# Design review: a nanobody against an Aspergillus AA1-like domain-containing protein

Target sequence: MHLSSVLAVALSAPSLTNAVLFHRNPNPALTWQVSNFTYHCSPGGCVYVFSIHGAETKNTPGFTADCLIPNSGKEEEYTQCDNEQVKAKVTPAADFIRNVKVEYSWLQGVTAEFHARGQINITLTDTYFTIPVTEVSGIA

Starting nanobody sequence: QVQLVESGGGLVRTGGSLRLSCAASGSISKPAFTYWYRQAPGLQREWIATIFTPDIIFYASSVEGRFTGSRENEETVYLYLNNLEPEDTAVYYCEVVLILERRSYWGQGTQVTVSS

Co-folded model of the target and the binder:
């Protein structure tokens, strides 16, 4: 199951064999809470340690995860947290500012897979912050 | 109280291999990160590797591809030194950093000597 082409939404055209990928902005606004954010840097790169919580909503299951996220300056791939449905990456945006991206994935029913994504810029002195979720996508 | 002991150093010919270990005595709180350094006579100590997790390991460019870190268990970390060259001759040190306690511990070092 993957984000690809299958029709899943009422469109003017009939459904065909392709998987339908859809996107929507959350409404009402969905946020995730990050706590206990800390970091540790070595000459080869940094690790970022934090907890994240997403409250259950009508359309999105709740979750918790503890994350240990590396960045060596060479890669921008997501790292899975201790909860395999949650992955994150932390990248430099400016001196003392980091972009934090999080993706949460879940199955609904037997075949539908959903992905919710959010990001925020923070300062390295922030220990708590919220991440606005700006994208939810899925395949049915 | 944590003590670290490095071992596995010795004399080896160019192209040879060694396995260094960094073993802790006592309980280590998590998360704990292991750093490897080396110091040749008359030179400043050089960082060579950091082992954050079994899957997240950073290397200095001077050793990347030749040296490999791994965690054997909660008390023991290895550094595999392959394709050794005379320039790798140094005393090798480990440092274990306890992130939540904001403390670090150092070993006394193990000598690696690479002959031509």
């Amino acid at each position: 199951m993957h984000l690809s082409s299958v029709l899943a939404v009422a469109l003017s055209a009939p459904s065909l064999t392709n998987a339908v990928l859809f996107h929507r902005n959350p409404n009402p606004a969905l946020t995730w809470q990050v706590s206990n954010f800390t970091y540790h840097c070595s000459p080869g790169g940094c690790v970022y340690v934090f907890s994240i919580h997403g409250a259950e909503t009508k359309n999105t299951p709740g979750f918790t995860a503890d994350c240990l996220i590396p960045n060596s300056g060479k890669e921008e791939e997501y790292t899975q947290c201790d909860n395999e449905q949650v992955k994150a990456k932390v990248t430099p945006a400016a001196d003392f500012i980091r972009n934090v991206k999080v993706e949460y994935s879940w199955l609904q029913g037997v075949t539908a897979e959903f992905h919710a994504r959010g990001q925020i810029n923070i300062t390295l002195t922030d220990t708590y912050f919220t991440i606005p979720v700006t994208e939810v996508s899925g395949i049915a | 109280q944590v003590q670290l002991v490095e071992s596995g150093g010795g004399l080896v010919r160019t192209g040879g291999s060694l396995r260094l270990s960094c073993a802790a005595s006592g309980s280590i709180s998590k998360p704990a990160f292991t750093y490897w350094y080396r110091q040749a006579p008359g030179l400043q100590r050089e960082w060579i590797a950091t082992i954050f997790t079994p899957d997240i390991i950073f290397y200095a460019s001077s050793v990347e591809g030749r040296f490999t870190g791994s965690r054997e268990n909660e008390e023991t970390v290895y550094l595999y030194l392959n394709n050794l060259e005379p320039e790798d001759t140094a005393v090798y040190y480990c440092e274990v950093v306890l992130i939540l306690e904001r403390r670090s511990y150092w070993g006394q070092g193990t000598q690696v000597t690479v002959s031509s």

The target was an AA1-like domain-containing protein from Aspergillus, possibly a single domain of it, and the binder was a 116-residue nanobody. Residues are numbered sequentially along each chain, not by an antibody scheme. All structures and outcomes here were computed, and none was tested experimentally.

The starting nanobody sat on strands bearing the target's His40, Ser42, Val47, Leu68 and Pro70, and on the loop at Pro43 and Gly44. It met this surface with Phe33 and Tyr35 from CDR1, Trp47 from the framework, Phe52, Thr53, Ile56 and Phe58 from CDR2, and Ile99 from CDR3. Each design was made by mutating the current lead, meaning the best nanobody up to that point.

## The strand face around the target's His40

The first design combined Phe33Gln and Phe58Asp and was predicted to bind far worse than the start. Phe33 had rested against the target's His40, Val47 and Leu68, while Phe58 had covered its Gly44, Gly45, Pro70 and Ser72. With both rings replaced by smaller polar groups, the nanobody could not be placed reliably. Loss of nonpolar packing was a plausible cause, though the two mutations could not be judged separately. The starting sequence remained the current lead.

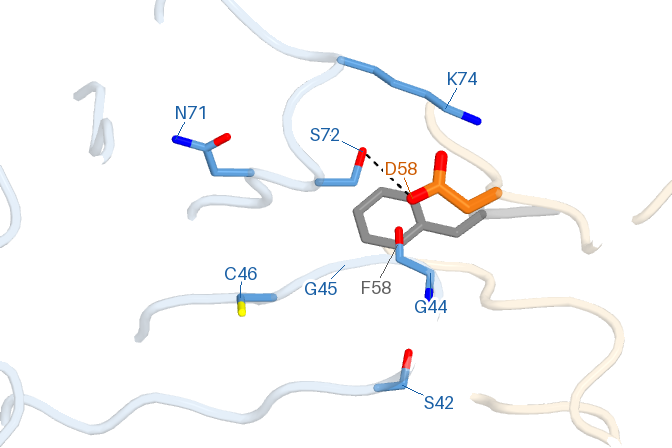
Phe58Asp near the target's Gly44, Gly45 and Ser72, with the old side chain in gray, the new one in orange and target residues in blue. Only one of the repeated predictions is pictured each time, with dashes for its possible hydrogen bonds; the text goes by what most predictions agree on, which may be fewer bonds.

Val97His, in CDR3, was expected to leave affinity about the same. The valine only grazed the target's His40, and the larger histidine did no more. The binder's Tyr35 lost its hydrogen bond to that target residue without evident cost, which suggested that the bond contributed little. The mutation was not kept.

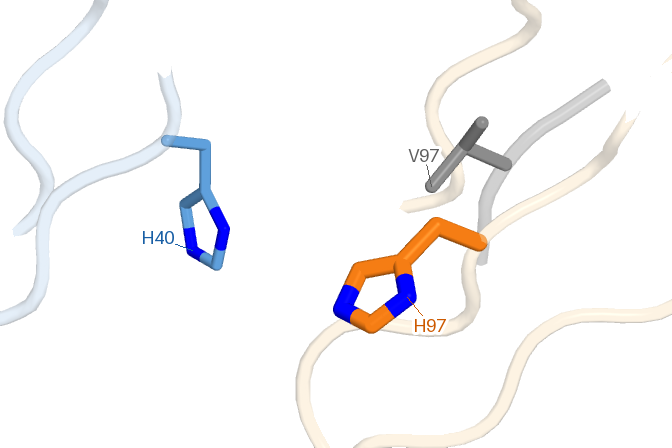
Val97His beside the target's His40.

Further along CDR3, Ile99Leu was predicted to improve binding. Isoleucine had packed against the target's His40, and leucine kept that contact while also reaching the target's Val49. The two side chains are equal in size, but leucine branches one carbon farther from the backbone, so the gain probably came from a better fit to the strand surface. This design became the current lead.

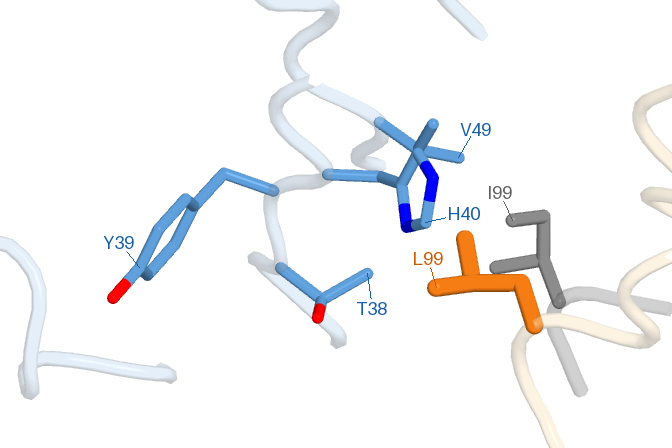
Ile99Leu with the target's Thr38, Tyr39, His40 and Val49.

Tyr35Asn, in CDR1, made no appreciable difference to predicted affinity. The tyrosine had hydrogen-bonded to the target's His40 and lain against both it and Ser42, whereas the shorter asparagine scarcely reached either. In this setting the ring and its hydrogen bond appeared dispensable, but removing them offered no advantage, and Tyr35 stayed.

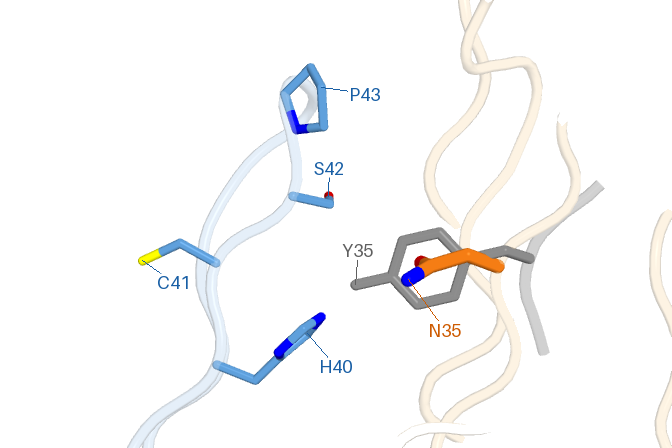
Tyr35Asn alongside the target's His40, Ser42 and Pro43.

## CDR2 and the target's Val47, Leu68 and Pro70

Ile56Glu was expected to reduce affinity sharply. The CDR2 isoleucine had sat against the target's Pro70, and no dependable binding pose emerged with glutamate. A proline ring offers a nonpolar surface and no hydrogen-bond donor, so a carboxylate there would probably give up water and receive little in return. The current lead kept Ile56.

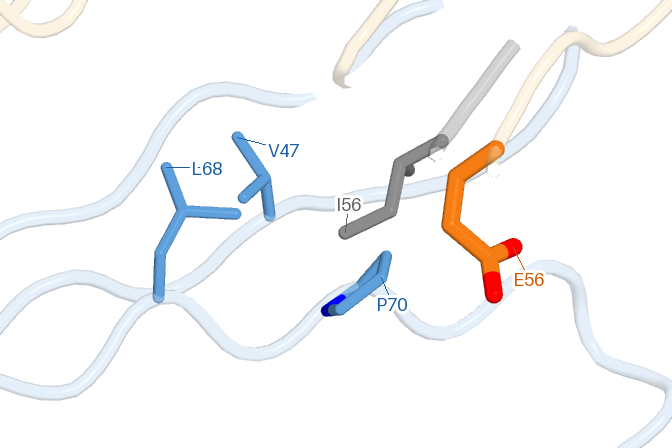
Ile56Glu near the target's Val47, Leu68 and Pro70.

The design carrying Phe52His was predicted to bind far worse. Phe52 had contacted the target's His40 and Val47, and with histidine the complex was too uncertain to interpret. Histidine retains a flat ring but is smaller and more polar, which suggested that the position needed nonpolar surface more than a ring as such. The mutation was dropped.

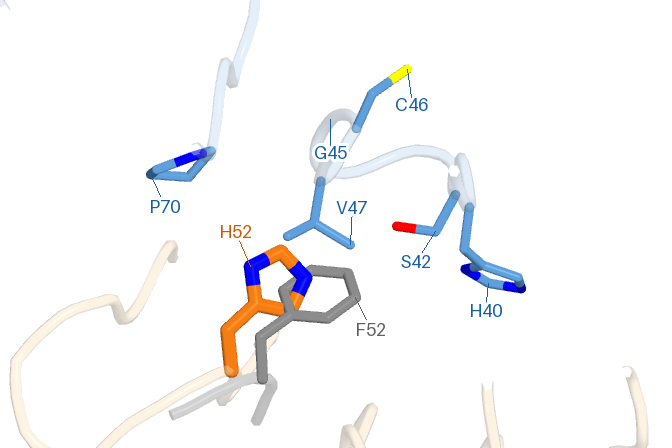
Phe52His with the target's His40, Val47 and Pro70.

Together, Phe58Tyr and Leu99Phe were expected to reduce affinity. Tyr58 still lay over the target's Gly44, Gly45 and Ser72 but no longer met Pro70. Phe99 retained the target's His40 and Val49 and added Thr38 and Tyr39, while a salt bridge between the binder's Glu64 and the target's Lys74 disappeared. Wider contact at position 99 thus did not ensure a better design, although either mutation could have caused the decline. Neither was carried forward.

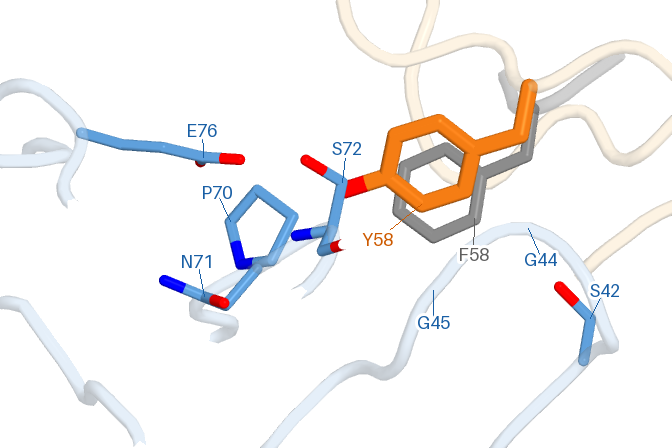
Phe58Tyr near the target's Gly44, Gly45, Pro70 and Ser72.

With Ile56Phe, the nanobody was predicted to bind worse. Isoleucine's contact with the target's Pro70 gave way to an uncertain pose, so no new contacts could be read. Since phenylalanine is also hydrophobic, the result suggested that size and shape mattered here along with polarity. The current lead was unchanged.

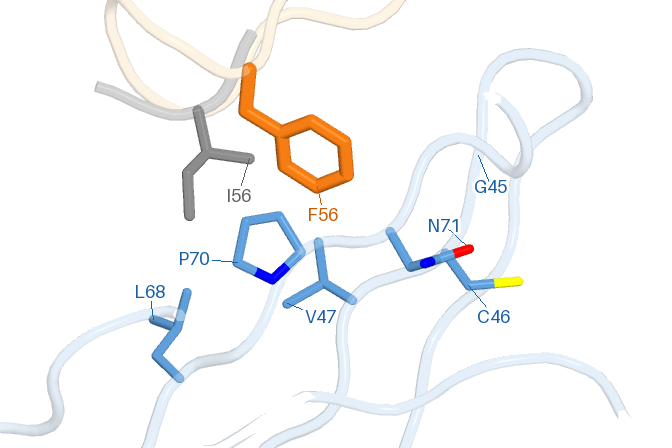
Ile56Phe beside the target's Val47, Leu68 and Pro70.

The next design combined Phe52Tyr, Ile56Leu and Phe58Arg, all in CDR2, and was expected to enhance affinity. The nanobody shifted on the target. Tyr52 kept the target's Val47, left His40 and gained Leu68 and Pro70. Leu56 stayed on the target's Pro70, and Arg58 held only that proline out of the broader patch that Phe58 had covered.

Elsewhere, the binder's Tyr37 reached the target's Pro43, and its Leu99 reached the target's Tyr39. The target's His40 lost its packing with the binder's Phe33 and its hydrogen bond with Tyr35, and the binder's Thr50 left the target's Ser42. The benefit may have come from this reseating as a whole, and no single mutation could be credited. All three passed into the current lead.

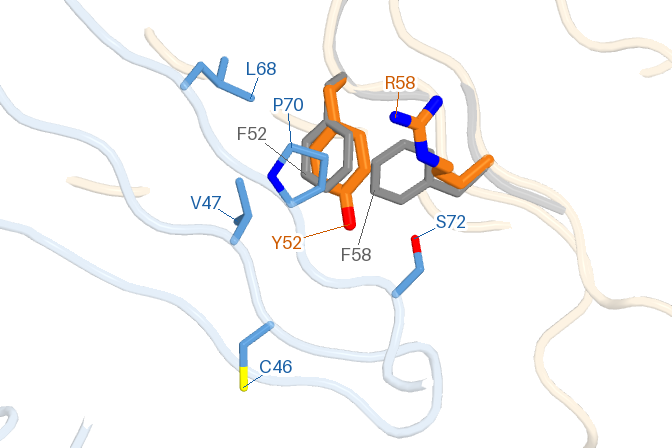
Phe58Arg and Phe52Tyr near the target's Val47, Leu68, Pro70 and Ser72, with the old binder laid onto the new pose.

Phe33Lys, Tyr52Leu and Thr53Trp, made together, gave a design predicted to bind far worse. The binder's Phe33 and Tyr52 had both covered the target's Val47 and Leu68, with Tyr52 also on Pro70, while the binder's Thr53 just brushed that leucine. No trustworthy pose was found for the variant. A charge facing nonpolar residues or crowding by tryptophan could have been responsible, but the individual effects were unresolved, and the design was set aside.

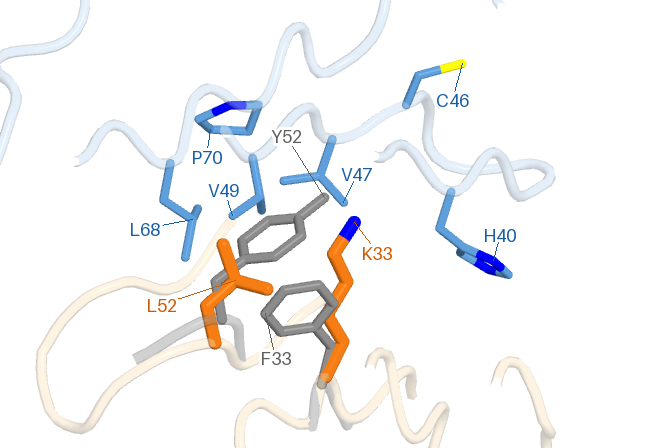
Phe33Lys and Tyr52Leu near the target's Val47, Leu68 and Pro70, with the variant laid onto the earlier design's pose.

Pairing Tyr35Asn with Tyr52Val was expected to reduce affinity greatly. Asn35 made only glancing contact with the target's His40 and Ser42, where tyrosine had packed, and Val52 kept the target's Val47 and Leu68 but lost Pro70. The pose shifted, and the binder's Phe33 exchanged the target's Leu68 for His40. The binder's Pro31 met the target's Val49, and the target's Thr38 gained a hydrogen bond from the binder's Arg102 while losing contact with Leu99.

Tyr35Asn alone had been neutral, which cast suspicion on the short valine. That earlier result came from a different pose, however, so a cost at position 35 could not be excluded. Both tyrosines stayed in the current lead.

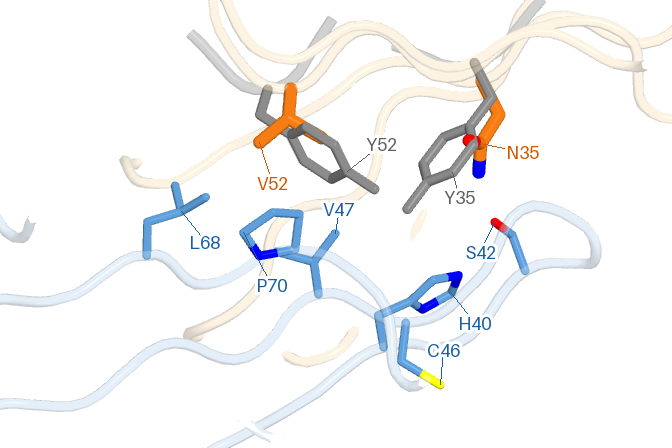
Tyr52Val and Tyr35Asn with the target's His40, Ser42, Val47, Leu68 and Pro70.

Arg58Gln left predicted binding essentially unchanged. Glutamine leaned on the target's Pro70 as arginine had, so the positive charge seemed unnecessary for this contact. Arg58 was retained.

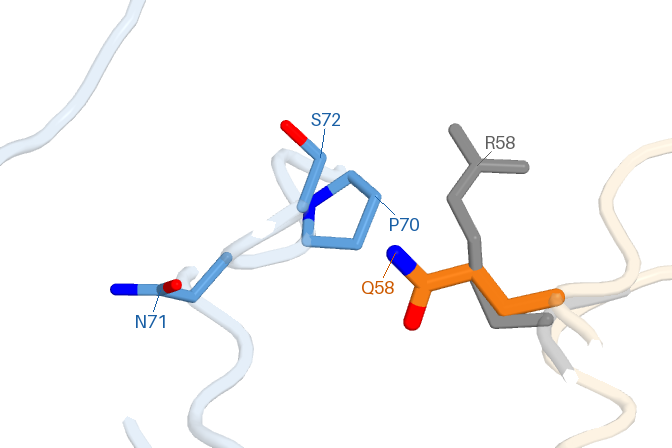
Arg58Gln beside the target's Pro70, Asn71 and Ser72.

## CDR3 and the target's Asn36 and Thr38

Leu100Arg was expected to enhance affinity. The CDR3 leucine had only skimmed the target's Thr38. Arginine hydrogen-bonded to that threonine, packed against the target's loop residue Asn36 and formed a hydrogen bond to its backbone. A long side chain tipped with donors apparently suited this polar end of the site, enough to outweigh the lost contact between the binder's Tyr37 and the target's Pro43. This design became the current lead.

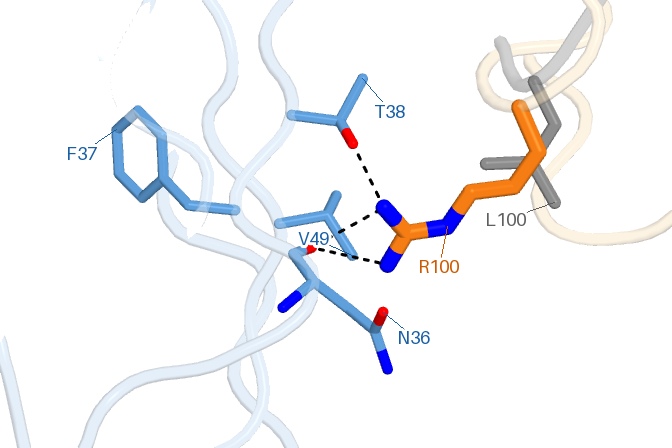
Leu100Arg with the target's Asn36, Phe37 and Thr38.

A design with Pro31Tyr, Val97Pro and Arg100Met was predicted to bind much worse. In the current lead, Pro31 of CDR1 touched the target's Val49, Val97 lay against its His40, and Arg100 bonded to its Asn36 and Thr38. The variant could not be positioned with any certainty. Methionine cannot donate arginine's hydrogen bonds, and removing one proline while adding another may have disturbed the backbone, but the share of each was unknown. None was kept.

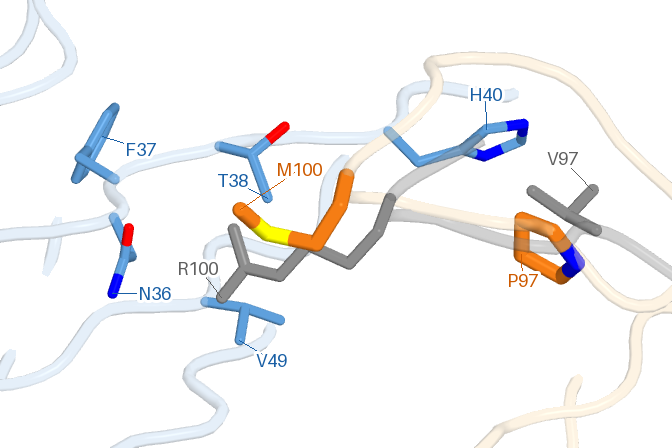
Arg100Met and Val97Pro near the target's Asn36, Thr38 and His40.

Arg58Tyr with Arg100Leu was expected to reduce affinity. Tyr58 packed against the target's Pro70, whereas Arg58 had by then been only loosely in touch with that residue and the target's Ser72. The binder's Tyr37 also regained the target's Pro43. Leu100, however, made no lasting contact with the target. Given the earlier result for Leu100Arg alone, the missing hydrogen bonds were the likelier cause, and both arginines remained.

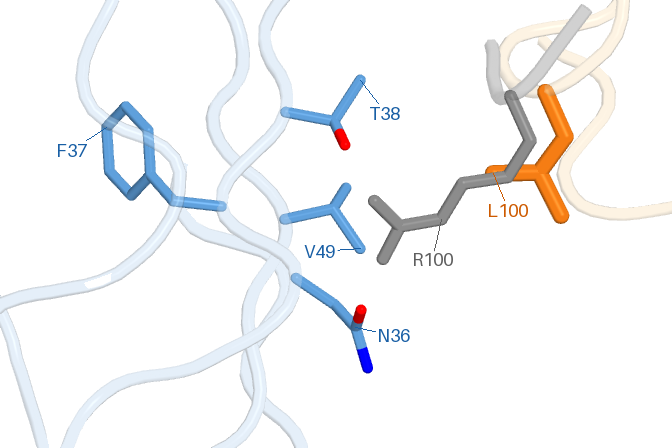
Arg100Leu beside the target's Asn36, Phe37 and Thr38.

## Binder position 52 and the nonpolar patch

Tyr52Leu with Leu56Ile was predicted to bind better. Leu52 kept the target's Val47 and Leu68 while giving up Pro70, which the restored Ile56 contacted just as Leu56 had. The binder's Trp47 gained packing against the target's Pro43, and its Thr53 settled against the target's Leu68. A more compact residue at 52 may have let its neighbours sit closer, though the two mutations were not separated. Both entered the current lead. The outcome also suggested that leucine at 52 had not by itself undone the earlier design containing Lys33 and Trp53.

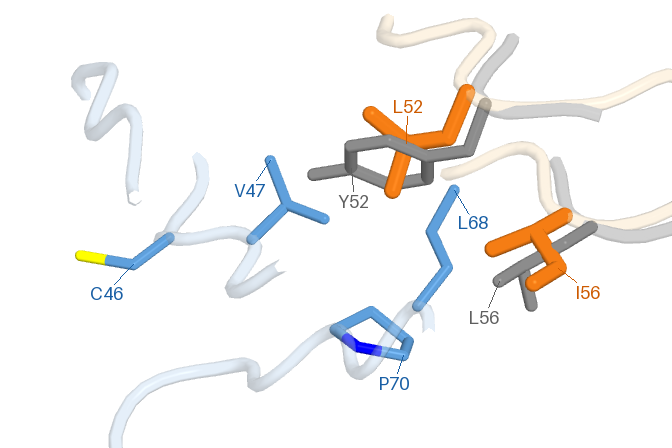
Tyr52Leu and Leu56Ile with the target's Val47, Leu68 and Pro70.

Leu52Arg was expected to reduce affinity severely. Leucine had nestled against the target's Val47 and Leu68, and arginine yielded no credible pose. Those nonpolar side chains offer nothing to satisfy a charged guanidinium group, which probably explained why a residue favored at binder position 100 fared so poorly here. Leu52 was kept.

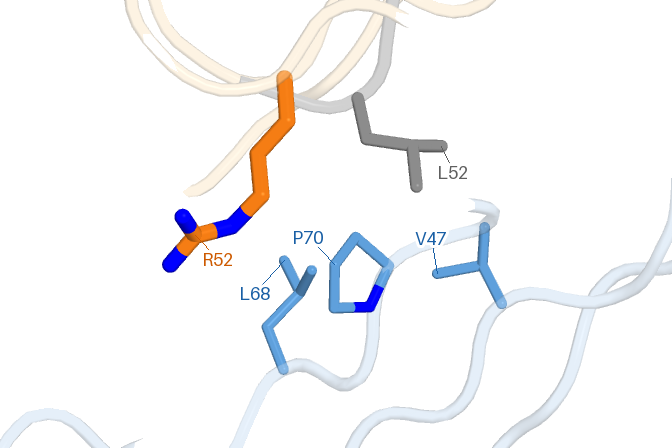
Leu52Arg near the target's Val47, Leu68 and Pro70.

## The interface as a whole

The best design overall was the one that introduced Tyr52Leu and Leu56Ile. It differed from the start by Phe52Leu, Phe58Arg, Ile99Leu and Leu100Arg, had a confidently modelled interface, and was predicted to bind far better than the starting nanobody.

Final nanobody sequence: QVQLVESGGGLVRTGGSLRLSCAASGSISKPAFTYWYRQAPGLQREWIATILTPDIIRYASSVEGRFTGSRENEETVYLYLNNLEPEDTAVYYCEVVLLRERRSYWGQGTQVTVSS

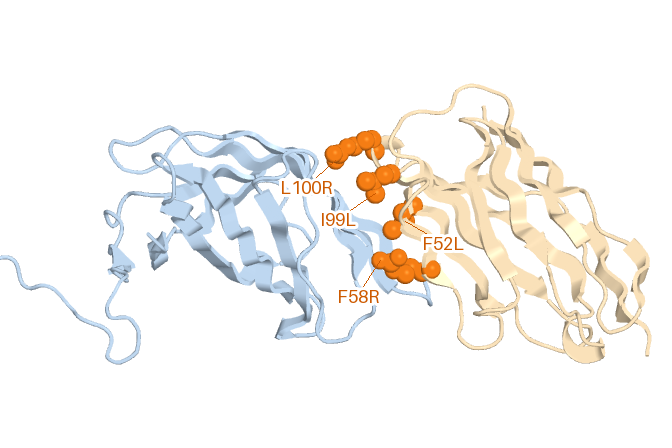
The whole final complex, with the target in pale blue, the binder in pale orange and the side chains that differ from the start as orange spheres.

The predictions favored nonpolar cover for the target's Val47, Leu68 and Pro70, supplied by the binder's Phe33, Leu52 and Ile56 with help from Thr53. Position 52 also accommodated phenylalanine or tyrosine, and position 56 leucine. In CDR3, they favored leucine at 99, lying across the target's Thr38, Tyr39, His40 and Val49, and arginine at 100, donating hydrogen bonds to the target's Thr38 and the backbone of Asn36.

The binder's Tyr35 and Val97 bordered the target's His40, and each tolerated a substitution in the earlier pose, while position 58 accepted arginine or glutamine about equally. Framework residues Tyr37 and Trp47 met the target's loop at Pro43 but were never varied.

The clearest things to avoid, by these predictions, were histidine or arginine at binder position 52 and glutamate or a bulky ring at 56. Polar replacements for Phe33, valine at 52, tryptophan at 53, aspartate or tyrosine at 58, proline at 97 and phenylalanine at 99 appeared only in poorer designs with several mutations, so the case against each was less certain.